# Editing a nanobody against an ASCH domain-containing protein

One methionine on a loop of the target, an ASCH domain-containing protein, lies where the starting nanobody's framework, CDR1 and CDR3 converge. Around it, the long CDR3 loop reaches toward a helix and its neighbouring strands, while CDR2 meets a proline-bearing stretch near the target's N-terminus.

Target sequence: MTADKETNALPPKTCTIDRLVTVSEDVNKVMEGRKTATRRNGRYADVGEIMILKDKKFIVERVYSQSLGQLTDEHARQEGFETVEEYKNKILSFHPGMPWLPKMRVWVHEFSPVSE

Starting nanobody, 124 residues: EVQLVESGGGVVQPGRSLRLSCAASGFKLREHPLHWVRQAPGKGLEWIGNIPNGDYKMYNPSLKSLVTISRDDSTNTLYLQMNSLRAEDTAIYYCARSSGPPEDPGFPFFLDYWGKGTLVTVSS

Here is the predicted structure of the unmutated complex.
């Protein structure tokens, strides 16, 4: 049984949905449909919450945890990169000296535009 | 000042248990999750687990049957209970702090402060 398969007792959120996508490059990727997920070190939103970016609404469809070692190129594409290596290198570029720990778990937030 | 001080390491016989402590100062555990990470001789760092906000615990699946992480908010201390220790559990054990929002809202994992580590040697 994995830690993220049982959703009856989710941990408390560690932040708020307005902090889920903040860097302008990432906001642009979401607005252009190139980014459909964001990974954080804690849970920032519940399923069904609305994220507002530049007057456009996005609904959180799925929230779950995964290990960094479980990343695939498909997960990287959801983050707006072509490969896991590209995504990893971008993350490490902001935090020199930070180790990449394949077993460390992170929280995934998947979202989609609200039709209107 | 943010400080993390691990203790409780030492030489233990195989099959025994050991409890490590990480005393934190300069911040509250409930605001910045702490992690346990270890490094065996000649190996890379291996994430053990964390206890984010609340009582929810996340573990490296390979280790989850061997370890228990707990915390005491009143003493601002994180604990690692290790059972049925084997020679491959010999390592320096570190505690490390996740940076909290808002310092790094865009990235899934970084550990901004580390303790000096405590050495556990499992040897007969």
């Amino acid at each position: 049984m994995t830690a993220d398969k049982e959703t009856n007792a989710l941990p408390p959120k560690t932040c708020t949905i307005d902090r889920l996508v903040t860097v302008s490059e990432d906001v642009n990727k979401v607005m252009e449909g190139r980014k459909t997920a964001t990974r954080r070190n804690g849970r920032y939103a519940d399923v069904g919450e609305i994220m507002i970016l530049k007057d456009k609404k996005f609904i959180v469809e799925r929230v779950y945890s995964q290990s960094l070692g479980q990343l695939t190129d498909e997960h990287a594409r959801q983050e707006g990169f072509e490969t896991v290596e590209e995504y990893k290198n971008k993350i490490l570029s902001f935090h020199p000296g930070m180790p990449w720990l394949p077993k460390m778990r992170v929280w995934v937030h998947e979202f989609s535009p609200v039709s209107e | 000042e943010v400080q993390l001080v691990e203790s409780g390491g030492g030489v233990v016989q195989p099959g025994r248990s050991l409890r490590l402590s990480c005393a934190a100062s300069g911040f509250k555990l409930r605001e910045h999750p702490l992690h346990w990470v270890r490094q065996a001789p000649g190996k890379g760092l291996e994430w053990i687990g964390n206890i984010p906000n609340g009582d929810y615990k996340m573990y490296n699946p390979s280790l989850k049957s061997l370890v228990t992480i707990s915390r005491d908010d009143s003493t601002n201390t994180l604990y690692l209970q290790m059972n049925s220790l084997r020679a491959e559990d010999t390592a320096i054990y570190y505690c490390a702090r996740s940076s909290g929002p808002p310092e790094d809202p865009g990235f899934p994992f970084f550990l901004d402060y580390w303790g000096k580590g405590t050495l556990v040697t499992v040897s007969s």

Every complex described here is a prediction, and each effect on binding is computed from the modelled interface, not measured. Residues are numbered sequentially along each chain, without an antibody numbering scheme. Each candidate is made from, and compared with, the best design so far, called the parent sequence.

1. P52F replaces a CDR2 proline that has no steady contact with the target. The edit is predicted to boost binding greatly, and this candidate becomes the parent sequence. The new ring rests against target Pro11 and Thr14, while binder Pro33 gains target Thr14 and binder Tyr56 gains target Ala9 and Leu10. A broad aromatic face probably fills a gap and helps its neighbours settle against the N-terminal stretch.

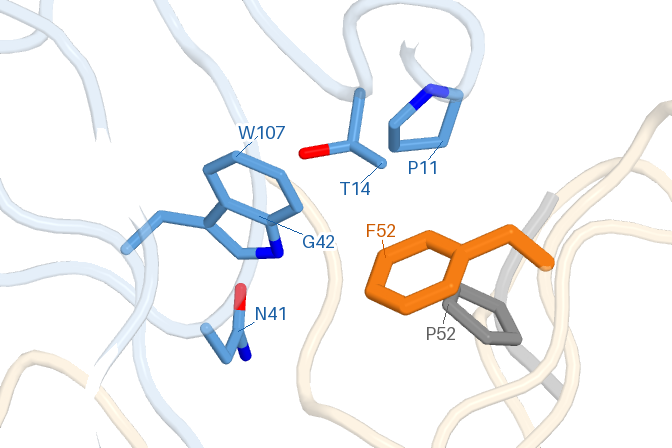
P52F is shown with the old side chain in gray, the new one in orange, and target residues including Pro11 and Thr14 in blue. In every panel, a dashed line is a polar contact in that particular model; the discussion ignores those that don't recur across predictions.

2. F52I exchanges that ring, which touches target Pro11 and Thr14, for a branched aliphatic side chain. Predicted affinity is much lower, so Phe52 stays. Isoleucine reaches only target Pro11, and the contacts just gained by binder Pro33 and Tyr56 disappear. Hydrophobicity alone seems insufficient without the ring's reach and flat shape.

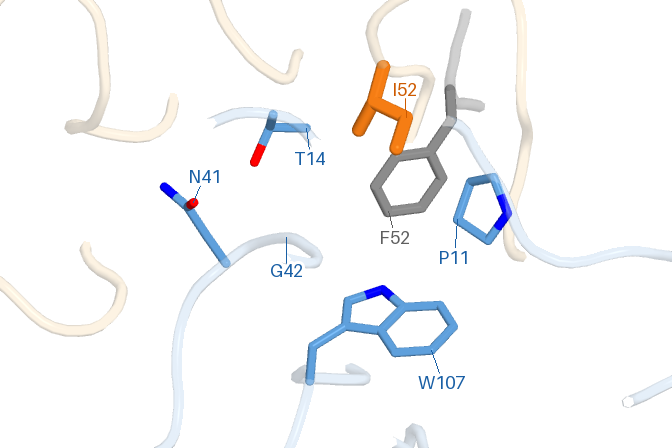
F52I appears beside target Pro11, Thr14 and Trp107.

3. S99L alters a CDR3 serine that hydrogen-bonds to target Asn41 through both backbone and side chain. Predicted binding is reduced, and the edit is dropped. Leucine keeps only the backbone bond. The loop gains backbone hydrogen bonds to target Arg19 and Arg40, but binder Phe107 leaves target His95 and Met98, suggesting that the added bulk rearranges CDR3.

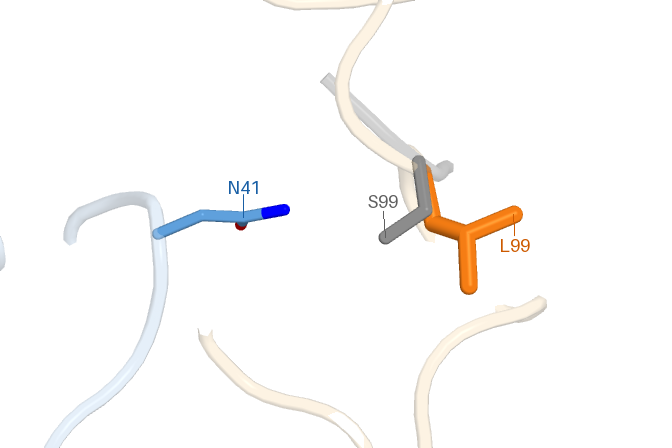
S99L is drawn with target Asn41.

4. N53M+D104I+L111F edits CDR2 and CDR3 together. Binder Asn53 and Asp104 only graze target Pro12 and Arg40, respectively, while Leu111 lies against target Met98 and Met104. The combination is expected to hurt badly and is set aside. Met53 meets target Thr14, Ile104 meets target Phe94 and His95, and Phe111 touches target Pro99, Leu101 and Met104. Among the losses, binder Phe52 parts from target Pro11. That may outweigh the new packing, though no single edit can be blamed.

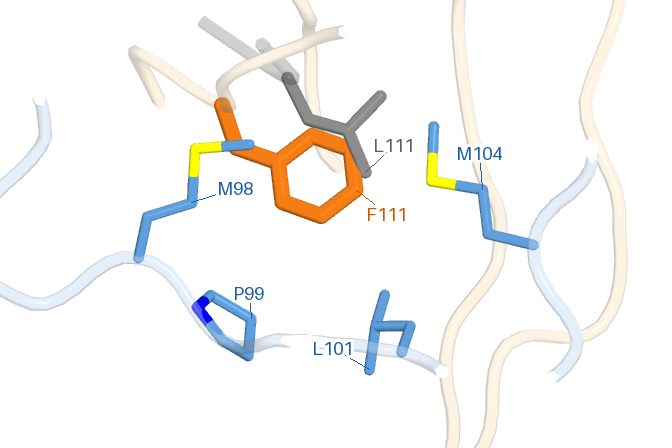
L111F is shown among target Met98, Pro99, Leu101 and Met104.

5. L111W changes only the leucine beside target Met98 and Met104. Predicted affinity decreases sharply, and Leu111 remains. Tryptophan keeps those partners and adds target Pro99 and Leu101, but other binder residues lose contacts with target Leu10, Thr14 and Asn41. A large ring here may act as a wedge, gaining local contact while shifting the rest of the interface.

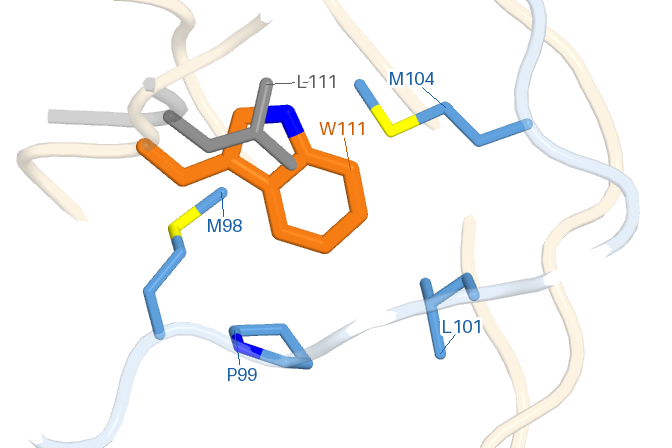
Target Met98, Pro99, Leu101 and Met104 surround L111W.

6. F109P removes a CDR3 ring nestled among target Arg39, Asn41, Leu68, Ile91, Trp100, Met104 and Val106. The edit is predicted to diminish binding and is not kept. Proline touches only target Asn41, Met104 and Val106, and binder Pro108 loses its backbone hydrogen bond with target Asn41. Proline is probably too short to fill this largely hydrophobic pocket.

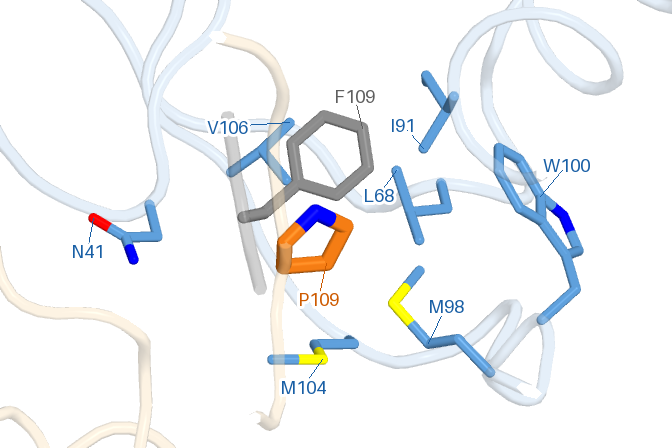
F109P is shown with target Asn41, Leu68, Ile91, Trp100 and Val106.

7. Y56P replaces the CDR2 tyrosine lying along target Thr7, Ala9, Leu10 and Pro11. Predicted binding is greatly reduced, so the parent sequence stands. The candidate cannot be placed reliably on the target, leaving no new contacts to interpret. Losing the aromatic surface is a plausible cause, as is proline's restriction of the backbone.

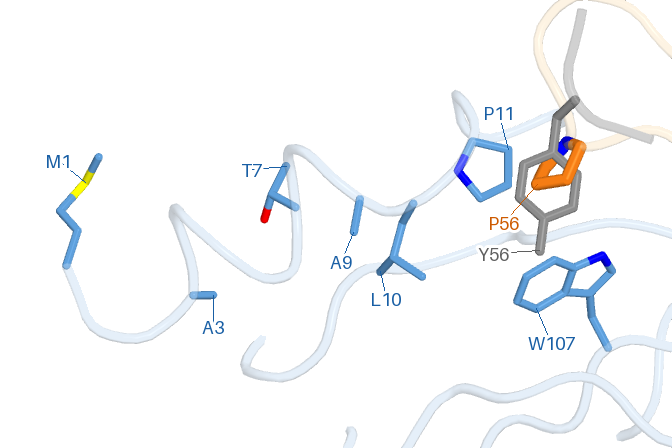
Y56P appears with target Thr7, Ala9, Leu10 and Pro11.

8. F109L puts leucine in place of the ring in the pocket lined by target Leu68, Ile91, Trp100 and Val106. Predicted affinity is lower, and Phe109 is retained. Leucine contacts target Arg39, Arg40, Ile91 and Val106 but misses Leu68 and Trp100. Binder Phe107 and Pro108 also lose target Ile91. The pocket appears to need more than a medium-sized hydrophobic group.

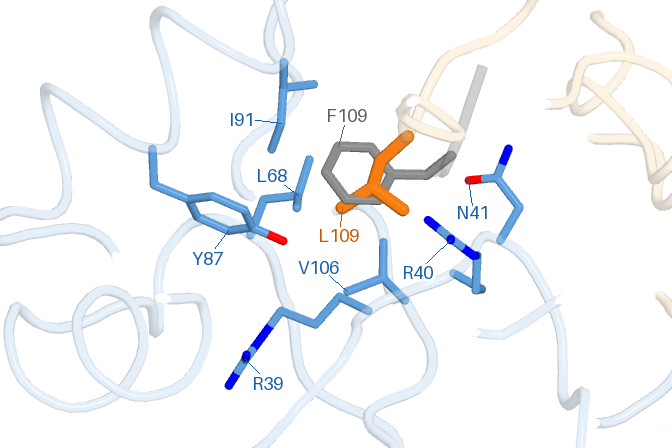
F109L is drawn among target Arg39, Arg40, Leu68, Ile91 and Val106.

9. S98P changes a serine near the start of CDR3 that touches target Asn41. Predicted binding is improved, and the edit joins the parent sequence. Proline keeps that contact, and binder Asp104 gains a hydrogen bond to target Tyr44. Binder Ser99 gives up its side-chain bond to target Asn41, and Phe107 loses target His95 and Met98. These trades do not clearly explain the gain; proline may steady a useful loop shape.

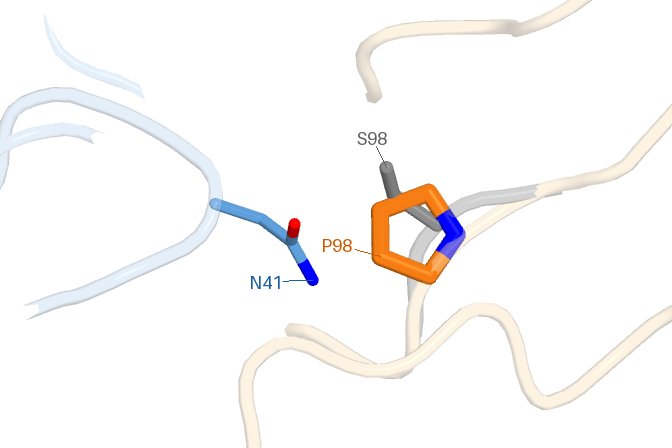
S98P is shown next to target Asn41.

10. F109E substitutes a charged side chain for the ring contacting target Arg39, Asn41, Leu68, Ile91, Trp100 and Val106. This is expected to hurt, and it is not carried forward. Glutamate instead lies by target Arg40 and hydrogen-bonds to target Asn41 and Tyr44. Those polar contacts apparently fail to compensate for vacating the hydrophobic pocket.

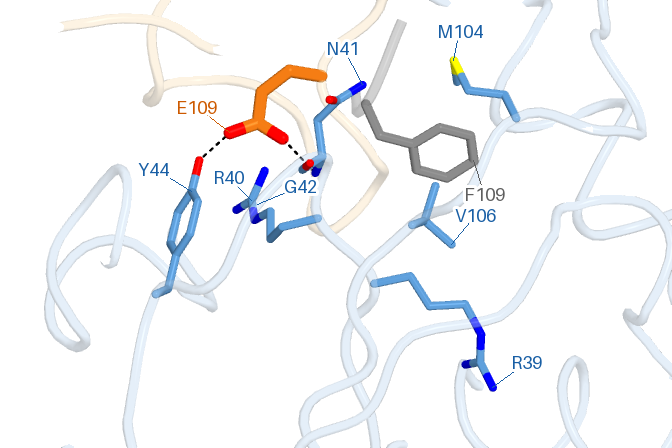
F109E appears with target Arg39, Arg40, Asn41 and Tyr44.

11. H35G strips the side chain from a CDR1 histidine resting against target Met104. Predicted affinity decreases steeply, so His35 stays. No dependable model of the complex emerges. Glycine may leave a cavity beside the methionine or loosen the nanobody's own structure, but there are no contacts to settle the matter.

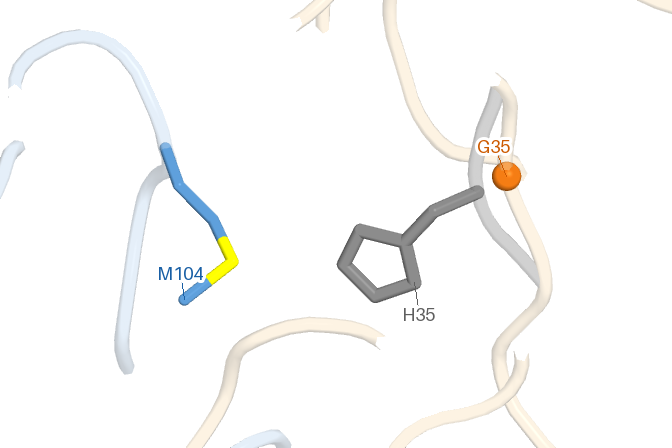
H35G is shown near target Met104, with the variant laid onto the earlier design's pose.

12. F110L trims a CDR3 ring that touches target Ile91, His95 and Met98. Predicted affinity increases, making this candidate the parent sequence. Leucine keeps those partners and adds target Trp100, while binder Asp112 reaches target His95 and Asp104 loses its bond to target Tyr44. The smaller, more flexible side chain probably fits this recess better, in contrast to the same swap at neighbouring position 109.

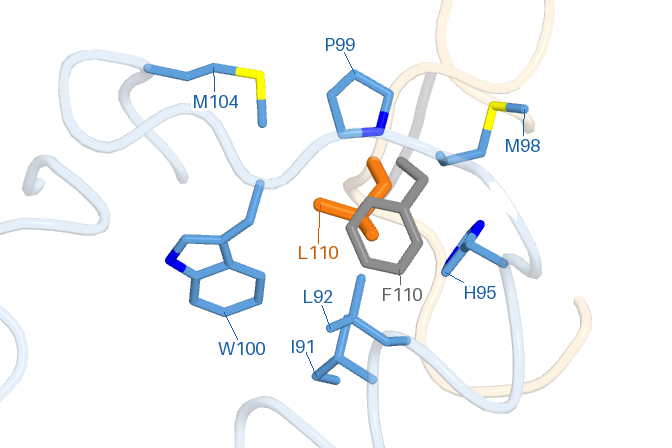
F110L is drawn among target Ile91, His95, Met98 and Trp100.

13. N53K+M58Q+S99G changes an asparagine that brushes target Pro12, a methionine against target Arg105 and Trp107, and a serine now without a steady partner. Together the edits are expected to help, and all enter the parent sequence. Lys53 settles against target Pro12, Gln58 hydrogen-bonds to target Ser65 while keeping Arg105, and Gly99 makes no lasting contact. Closer CDR2 packing, the new bond or a freer CDR3 backbone could contribute, but their effects cannot be separated.

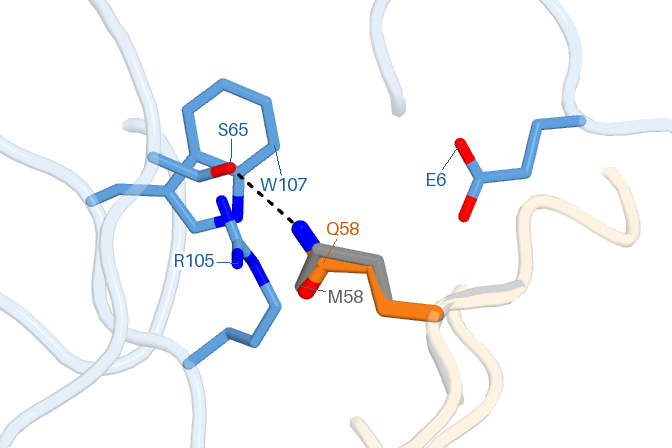
M58Q is shown with target Glu6, Ser65, Arg105 and Trp107.

14. F52I+F107W+L110V alters three hydrophobic residues. Phe52 touches target Pro11, Thr14 and Gly42; Phe107 touches target Val23, Arg40 and Phe94; and Leu110 touches target Ile91, His95 and Trp100. The latter two also make backbone hydrogen bonds to target His95. Predicted binding is reduced, and none of the edits is kept. Ile52 meets target Pro11 and Trp107, the new tryptophan meets target Arg40, Ile91 and Phe94, and Val110 meets target Ile91 and Met98. The backbone bonds to His95 vanish. F52I is a suspect given candidate 2, although the parent sequence has since changed.

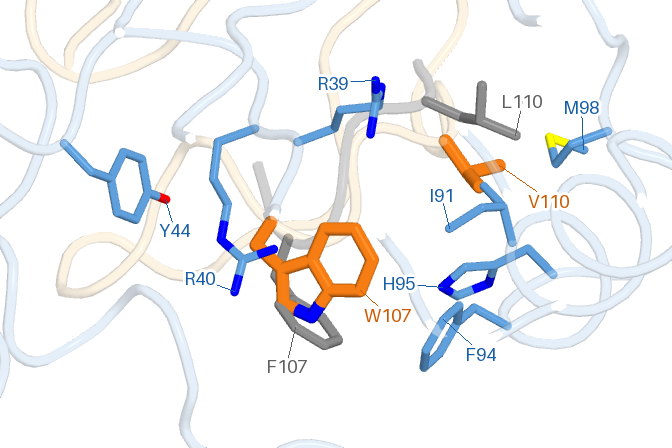
L110V+F107W appears with target Arg40, Tyr44, Ile91, Phe94 and His95.

15. Q58W replaces the glutamine that hydrogen-bonds to target Ser65 and leans on Arg105. Predicted binding is essentially unchanged, so Gln58 remains. Tryptophan spreads across target Thr7, Pro11, Arg105 and Trp107, while binder Tyr56 loses target Trp107. The added surface may simply offset that loss and the missing hydrogen bond.

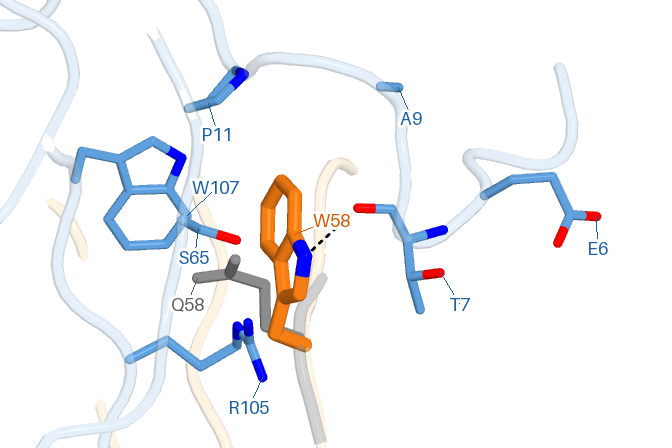
Q58W is drawn with target Thr7, Pro11, Ser65, Arg105 and Trp107.

16. P108Y changes a CDR3 proline lying against target Ile91, Phe94 and His95. Predicted affinity stays about level, and the parent sequence stands. Tyrosine keeps these partners, adds target Val23, hydrogen-bonds to target Asp26 and pairs its backbone with that of target Asn41. The richer contacts do not explain the flat result, though removing water from polar groups can cost as much as their bonds return.

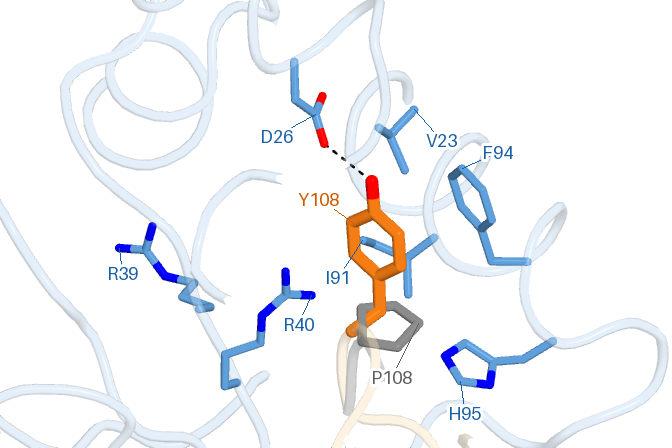
P108Y is shown among target Val23, Asp26, Ile91, Phe94 and His95.

17. E103W replaces a CDR3 glutamate that only skims target Cys15 and Arg19. There is little change in predicted binding, and the edit is not adopted. Tryptophan lies against target Arg19 and makes a backbone hydrogen bond to it. This position is probably too peripheral for those contacts to matter much.

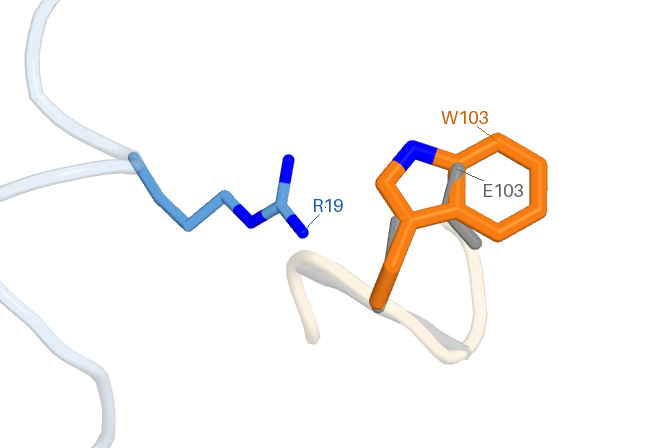
E103W appears beside target Arg19.

18. G106I adds a side chain to a CDR3 glycine with no consistent target contact. Predicted affinity is about the same, so Gly106 stays. Isoleucine reaches target Val23 and Phe94, and binder Phe107 gains target Arg19, while binder Leu45 loses target Leu101. The hydrophobic gain may be balanced by a small shift elsewhere.

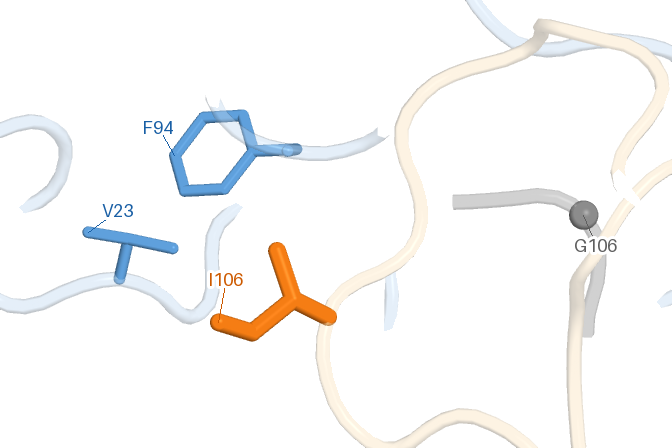
G106I is shown with target Val23 and Phe94, with the old binder laid onto the new pose.

19. Y56L swaps out the tyrosine spanning target Ala9, Leu10, Pro11 and Trp107. The edit is predicted to diminish binding, and Tyr56 is kept. Leucine touches only target Pro11 and Pro12. Together with the proline result, this suggests that the position needs a long aromatic side chain to cover the N-terminal stretch.

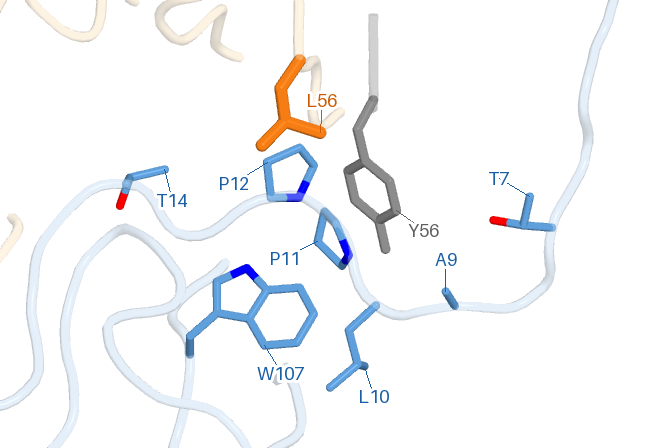
Y56L is drawn with target Ala9, Leu10, Pro11, Pro12 and Trp107.

The best design overall is candidate 13, which carries P52F+N53K+M58Q+S98P+S99G+F110L. Its predicted affinity is far higher than that of the starting nanobody, and its interface is modelled with confidence.

Final sequence: EVQLVESGGGVVQPGRSLRLSCAASGFKLREHPLHWVRQAPGKGLEWIGNIFKGDYKQYNPSLKSLVTISRDDSTNTLYLQMNSLRAEDTAIYYCARPGGPPEDPGFPFLLDYWGKGTLVTVSS

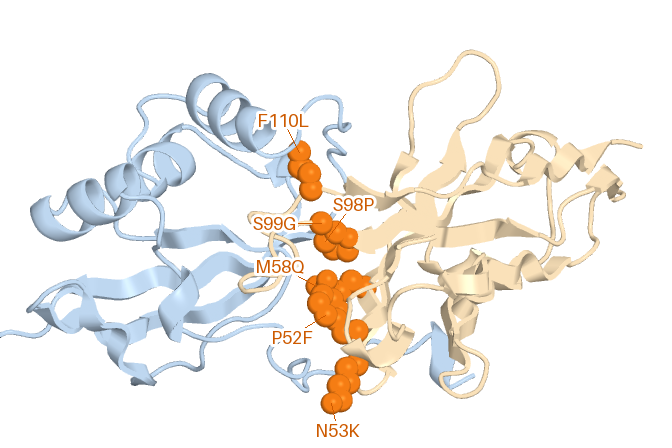
The final complex is shown with the target in pale blue, the binder in pale orange, and side chains that differ from the start as orange spheres.

Against this target, the predictions favor aromatic anchors in two places. Binder Phe52 and Tyr56 cover the stretch around target Pro11, and binder Phe109 fills the pocket formed by target Leu68, Ile91, Trp100 and Val106. Beside that pocket they favor leucine at binder position 110, against target Ile91 and His95. Binder His35 and Leu111 are best retained against target Met104, whose loop also meets the unedited framework residues Val37, Leu45, Trp47 and Trp114. Proline is favored at binder position 98, while Lys53, Gln58 and Gly99 are supported only as a set.

The edits to avoid, by the same predictions, are non-aromatic replacements at binder positions 52, 56 and 109, glycine at 35, leucine at 99 and a large ring at 111. Bigger side chains at 58, 103, 106 and 108 are tolerated without predicted benefit, so adding contacts appears to matter less than giving each anchor the shape its site needs.